User: A single tryptophan sits among the helices of this target, an integrase-like protein from Bacteroidota. The binder is a nanobody, numbered sequentially along its chain.

Target: MAYNRKNLLTKVVEIQEITLEHTRRGVNQEWIYFHLIFPQYRISKRTYYNYLGTAAKAELKRLNEQPKQGVLF

Starting nanobody: EVQLQASGGGFVQPGGSLRLSCAASGSLSDLFYVGWFRQAPGKEREFVSAIYSRYSSLSYYADSVKGRFTISRDNSKNTVYLQMNSLRAEDTATYYCAPAEPPYFGGSPKYWGQGTQVTVSS

What evidence is there for judging mutations?

Advisor: Every structure and outcome here is computed, and none is measured. At each step, nanobody mutations are compared with the parent, the best design so far.

User: Up, down, or flat: predicted binding after Y52R?

Advisor: Down. This CDR2 mutation trades an aromatic ring for a positive charge. Neither the start nor the variant docks convincingly, so contacts cannot explain the drop.

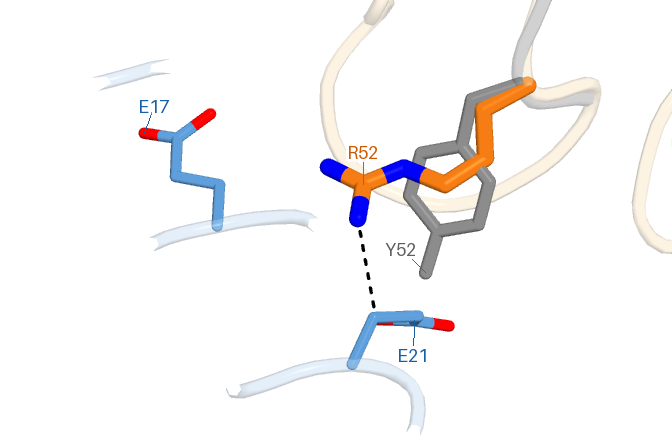
Y52R with the old binder laid onto the new pose, showing the old side chain in gray, the new in orange, and target E17 and E21 in blue. Only one of the repeated predictions is pictured each time, with dashes for its possible hydrogen bonds; the discussion ignores those that don't recur across predictions.

User: Suppose Y104F were present. Would the nanobody be predicted to bind more poorly?

Advisor: No, about as well as before. The CDR3 ring loses its hydroxyl, and the resulting phenylalanine has no consistent contact with the target. The start remains the parent.

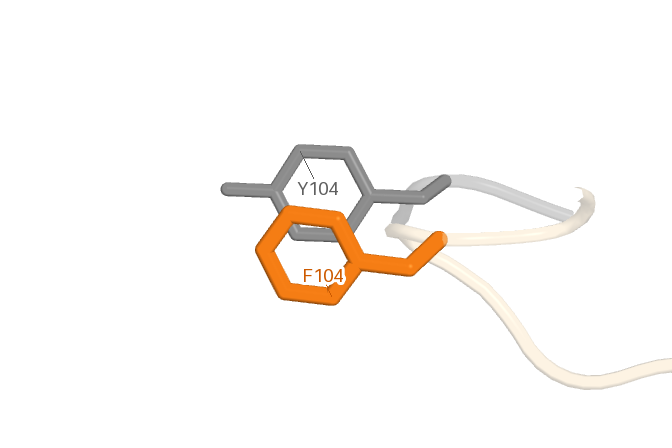
Y104F, with no target residue near enough to draw.

User: Is the variant with F32E and Y52D a stronger binder in the model?

Advisor: No, it's weaker. Acids replace rings in CDR1 and CDR2, removing surface that could be buried, but without a reliable pose the cause stays open.

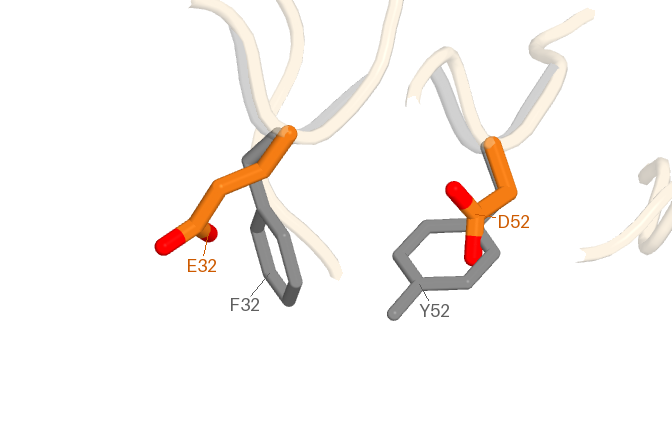
F32E and Y52D, with the old binder laid onto the new pose and no target residue within drawing range.

User: Up, down, or flat: computed binding after F32R?

Advisor: Down. A flexible, charged chain replaces the CDR1 ring. Docking remains uncertain, so no particular contact can be blamed.

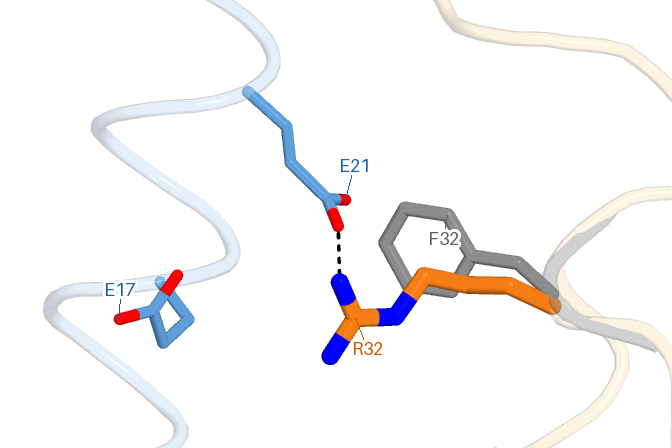
F32R near target E17 and E21, with the old binder overlaid on the new pose.

User: Suppose L58A were present. Would you expect a poorer binder?

Advisor: No, a far better one is predicted. The nanobody now takes a well-defined pose, with A58 in CDR2 just grazing target L36. Since alanine contributes so little contact, the likely gain is that leucine's bulk no longer hinders the loop from settling. This becomes the parent.

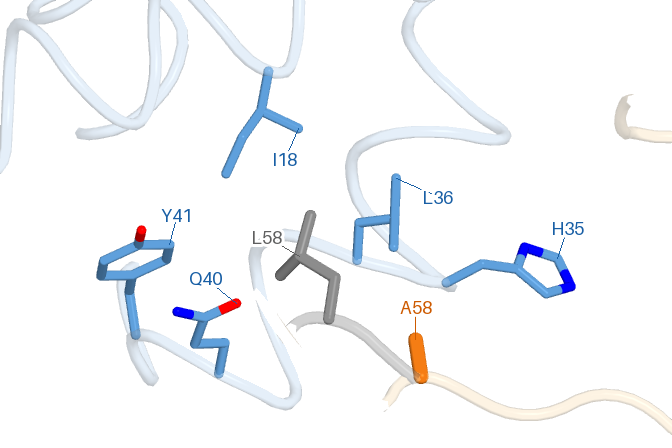
L58A with target I18, H35, L36, Q40 and Y41.

User: Is the Y33V variant predicted to bind more strongly?

Advisor: No, far more weakly. In the parent, Y33 in CDR1 lies against target H22 and hydrogen-bonds to it. Valine has neither the reach nor the hydroxyl, which may be why the pose becomes uncertain.

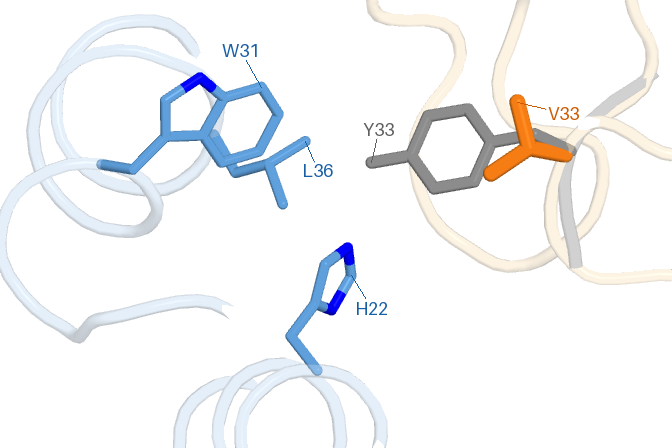
Y33V laid onto the parent's pose, with target H22, W31 and L36.

User: Up, down, or flat: modelled binding after E101G with P103I?

Advisor: Sharply down. In the parent's CDR3, E101 forms a salt bridge with target R25, and P103 rests on the target's tryptophan, W31. The variant has no dependable pose. Adding glycine and removing proline could both loosen the loop, but this step cannot separate their effects.

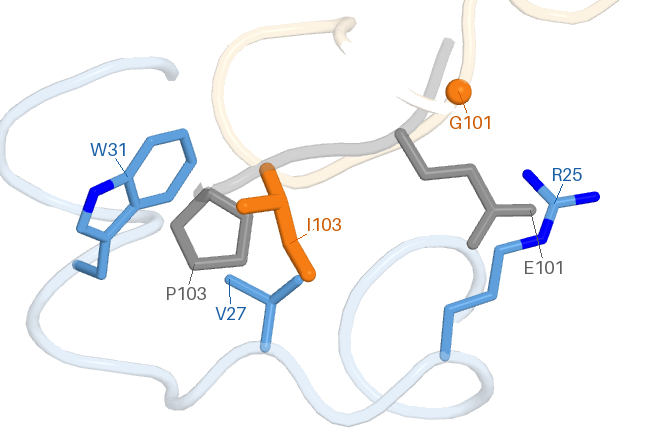
E101G and P103I with target R25, V27 and W31.

User: Suppose E101T were present. Would predicted binding suffer?

Advisor: No, it stays about level. Threonine gives up the salt bridge to target R25 and finds no lasting replacement. That ion pair seems to add little, as is common when water competes for the charges. The parent is kept.

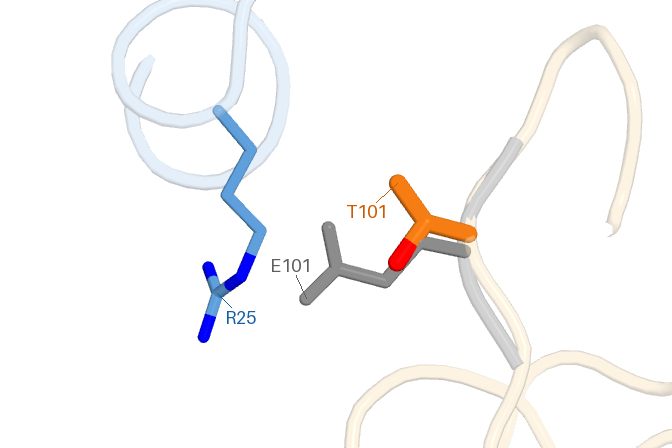
E101T beside target R25.

User: Is the variant with Y55F and S56V a stronger binder in the model?

Advisor: Yes, stronger. In CDR2, F55 keeps tyrosine's contacts with target E14, E17 and I18 and adds E21. Where S56 only brushed target L36 and Q40, valine nestles against I18, Q40 and Y41. Binder S57 also gains a backbone hydrogen bond to target Q40, and binder P102 reaches target V27. A more hydrophobic loop plausibly suits this helical surface, though neither mutation can take the credit alone. Both carry forward.

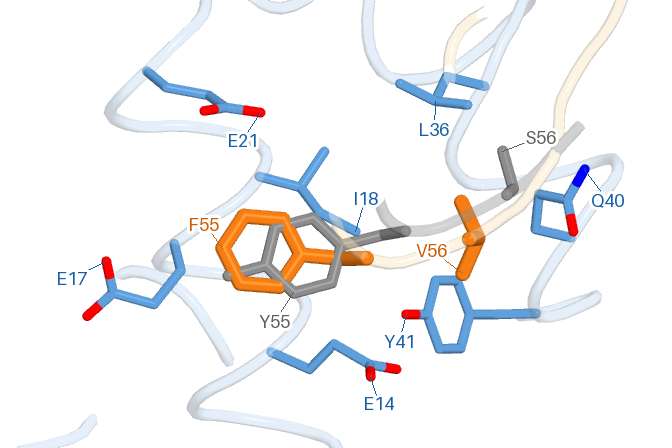
Y55F and S56V with target E14, E17, I18, E21, Q40 and Y41.

User: Up, down, or flat: predicted binding after P103L?

Advisor: Far down. Proline sat against target W31, whereas leucine merely skims R25. Binder V56 also leaves target I18, and hydrogen bonds vanish between binder S57 and target Q40 and between framework Y60 and the backbone of target H35. Such scattered losses suggest that the whole nanobody shifts.

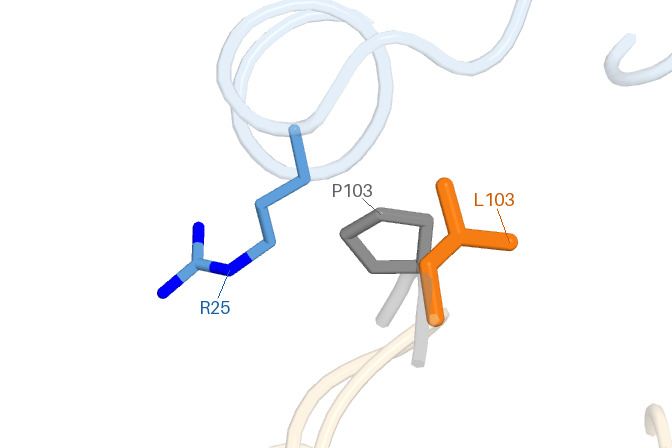
P103L near target R25, with the old binder overlaid on the new pose.

User: Suppose P102S and F105L were present. Would the modelled binder be poorer?

Advisor: Yes, much poorer. Both original CDR3 residues touch target W31, and P102 also meets V27, but neither replacement holds a contact. Binder Y104 moves onto those target residues, while the binder loses its Y60 hydrogen bond and E101 salt bridge. The loop appears to rearrange, through either mutation or both.

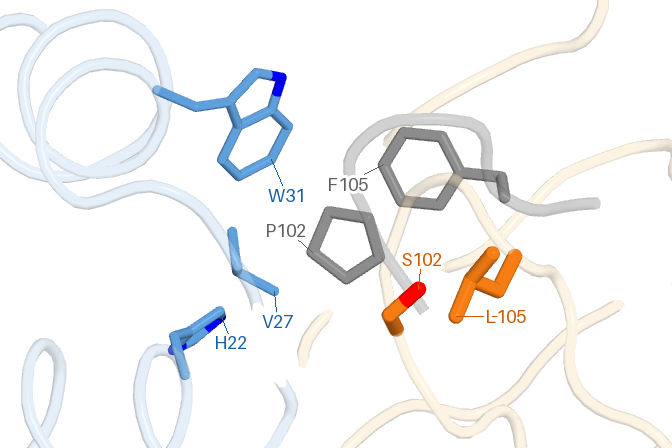
P102S and F105L with target H22, V27 and W31.

User: Is the S57P variant computed to be a stronger binder?

Advisor: Yes, stronger. The backbone hydrogen bond to target Q40 disappears, and proline only lightly touches that residue. Binder Y52 gains contact with target I18, and A58 with target Q40, while binder V56 and P102 lose I18 and V27 respectively. This trade does not clearly explain the gain, but proline restricts the backbone and may hold CDR2 in a useful shape. This is the new parent.

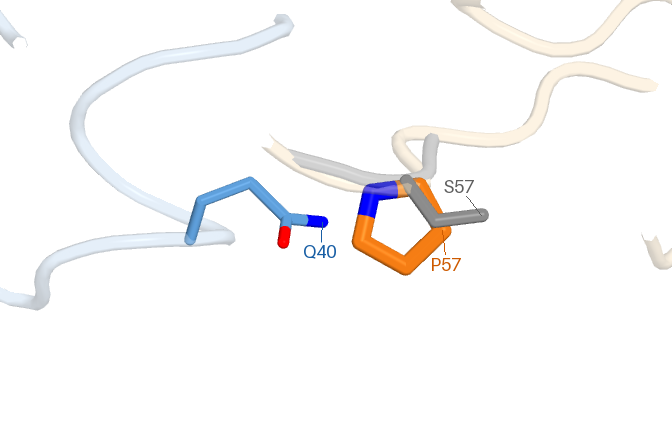
S57P beside target Q40.

User: Up, down, or flat: expected binding after Y33R?

Advisor: Steeply down. Tyrosine's packing and hydrogen bond with target H22 give way to an unreliable pose. Arginine is long and can donate hydrogen bonds, yet it fares badly as valine did, suggesting that the flat, hydroxyl-bearing ring is what fits.

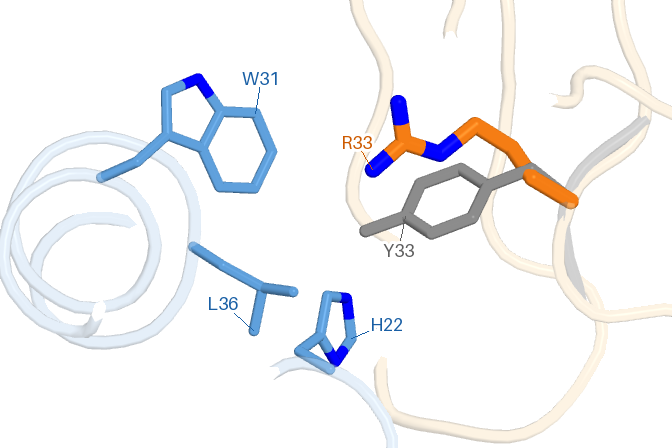
Y33R laid onto the parent's pose, with target H22, W31 and L36.

User: Suppose E101D were present. Would the prediction be a poorer binder?

Advisor: No, one about as good. Aspartate keeps the charge but is shorter, and the salt bridge to target R25 lapses. As with threonine, the bridge looks dispensable. The parent retains E101.

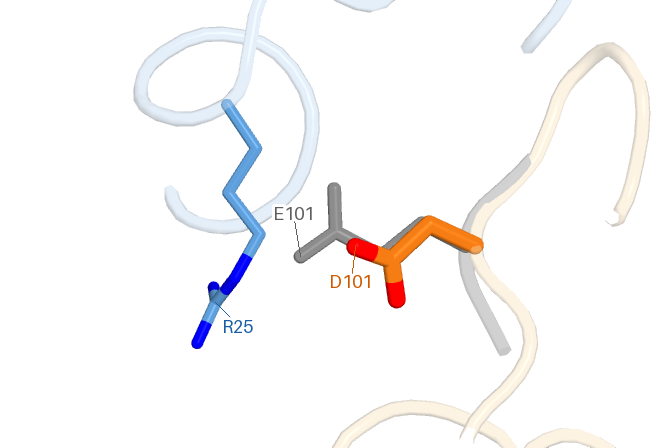
E101D beside target R25.

User: Is the Y52H variant a stronger binder in the model?

Advisor: No, it's far weaker. Tyrosine spans target I18, E21, H22 and L36 and hydrogen-bonds to E21. The smaller, more polar histidine keeps only the hydrogen bond. Binder F55, V56 and A58 also lose target E14, Y41 and Q40 respectively. Tyrosine's broad packing probably anchors CDR2 in a way that the bond alone cannot.

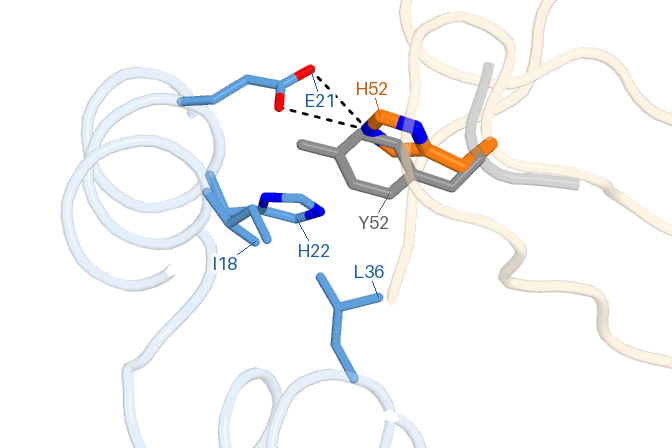
Y52H with target I18, E21, H22 and L36.

User: Up, down, or flat: computed binding after V56P with A58L?

Advisor: Down by a lot. Binder position 56 switches from target Q40 and Y41 to E14 and I18. The restored leucine adds target I18 and L36 to alanine's contact with Q40, but binder Y52 loses those same residues, and F55 loses target E17. Leucine may be crowding out the tyrosine, which would fit the earlier L58A gain, although the proline could also be responsible.

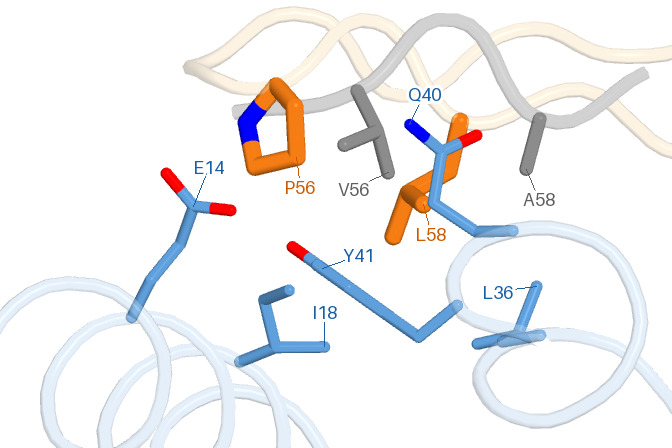
V56P and A58L with target E14, I18, L36, Q40 and Y41.

User: Suppose F32I were present. Would predicted binding be poorer?

Advisor: Yes, far poorer. Phenylalanine covers target E21, H22 and R25, and isoleucine misses H22. Binder P102 regains target V27, but Y52 loses target I18, A58 loses target Q40, and Y60 loses its hydrogen bond. Hydrophobicity alone seems insufficient here, and the earlier drop with arginine also fits a preference for the ring.

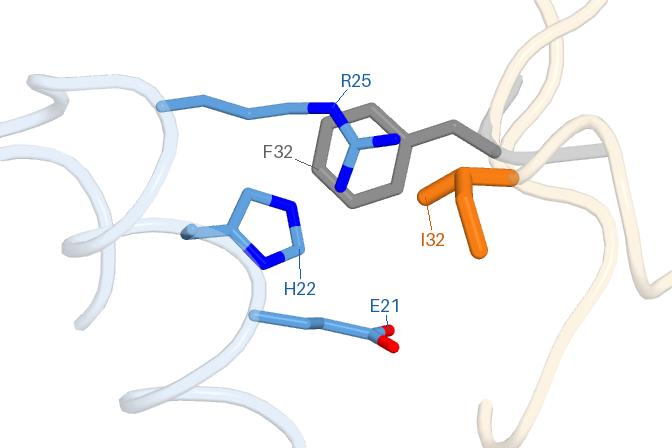
F32I with target E21, H22 and R25.

User: Is the variant with F55M and P57G expected to bind more strongly?

Advisor: No, the prediction is much weaker. Methionine still meets target E14, E17 and I18, glycine grazes Q40 as proline did, and binder R54 gains packing against target E21. The contacts therefore don't explain the loss. Both mutations add flexibility, which might make CDR2 costlier to hold in place.

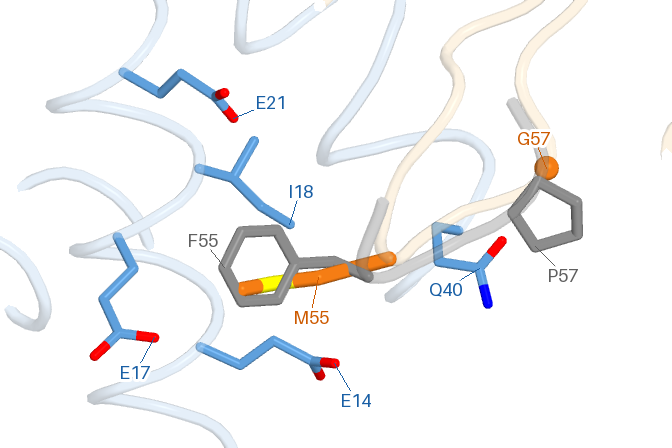
F55M and P57G with target E14, E17, I18, E21 and Q40.

User: Up, down, or flat: modelled binding after P103F?

Advisor: Heavily down. Phenylalanine lands on target V27 instead of W31, and binder P102 makes the same switch. Binder Y52 and A58 lose target L36 and Q40 respectively. Together with the leucine result and the paired isoleucine mutation, this suggests that larger hydrophobic residues cannot reproduce proline's compact fit or backbone shape.

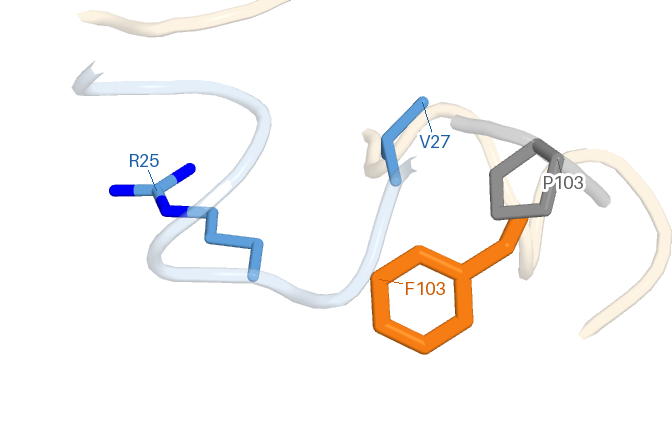
P103F near target R25 and V27, with the old binder overlaid on the new pose.

User: Which design comes out best, and what does this target want from a binder?

Advisor: The best carries Y55F, S56V, S57P and L58A, all in CDR2. It is predicted to bind far better than the start, with a confidently modelled interface.

Final nanobody: EVQLQASGGGFVQPGGSLRLSCAASGSLSDLFYVGWFRQAPGKEREFVSAIYSRFVPASYYADSVKGRFTISRDNSKNTVYLQMNSLRAEDTATYYCAPAEPPYFGGSPKYWGQGTQVTVSS

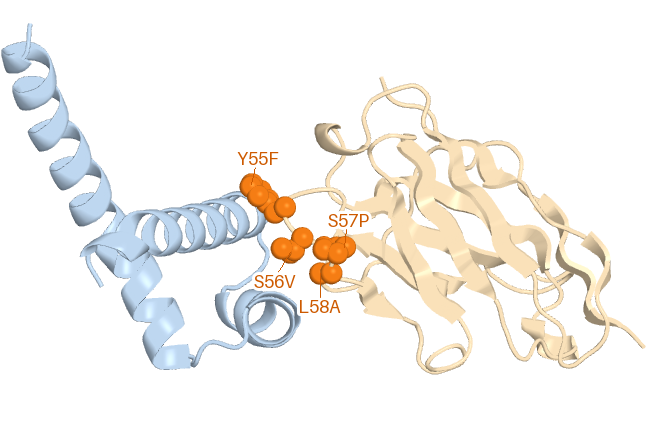
The whole final complex, with the target pale blue, the binder pale orange, and side chains that differ from the start as orange spheres.

The predictions favor aromatic side chains along the target helix running from E14 to R25. Binder F32 and Y33 meet target H22, while binder Y52 spans I18, E21, H22 and L36, and binder F55 covers E14, E17 and I18. Even charged target residues offer packing surface through their carbon chains. Binder R54 adds a salt bridge to target E21, though its value is untested.

Around target W31, they favor keeping the binder's rings: P103 most clearly, and P102 and F105 as a pair. Framework Y60, never mutated, also touches W31 and hydrogen-bonds to the backbone of target H35. Near target Q40 and Y41, they favor a compact, nonpolar stretch of CDR2, with valine at 56, proline at 57 and alanine at 58.

The changes they disfavor are replacing the binder's rings at 32, 33 or 52 with smaller or charged side chains, enlarging 58 or 103, and making 55 and 57 more flexible together. Binder position 101 is more forgiving: with threonine or aspartate, predicted binding holds even without the salt bridge to target R25.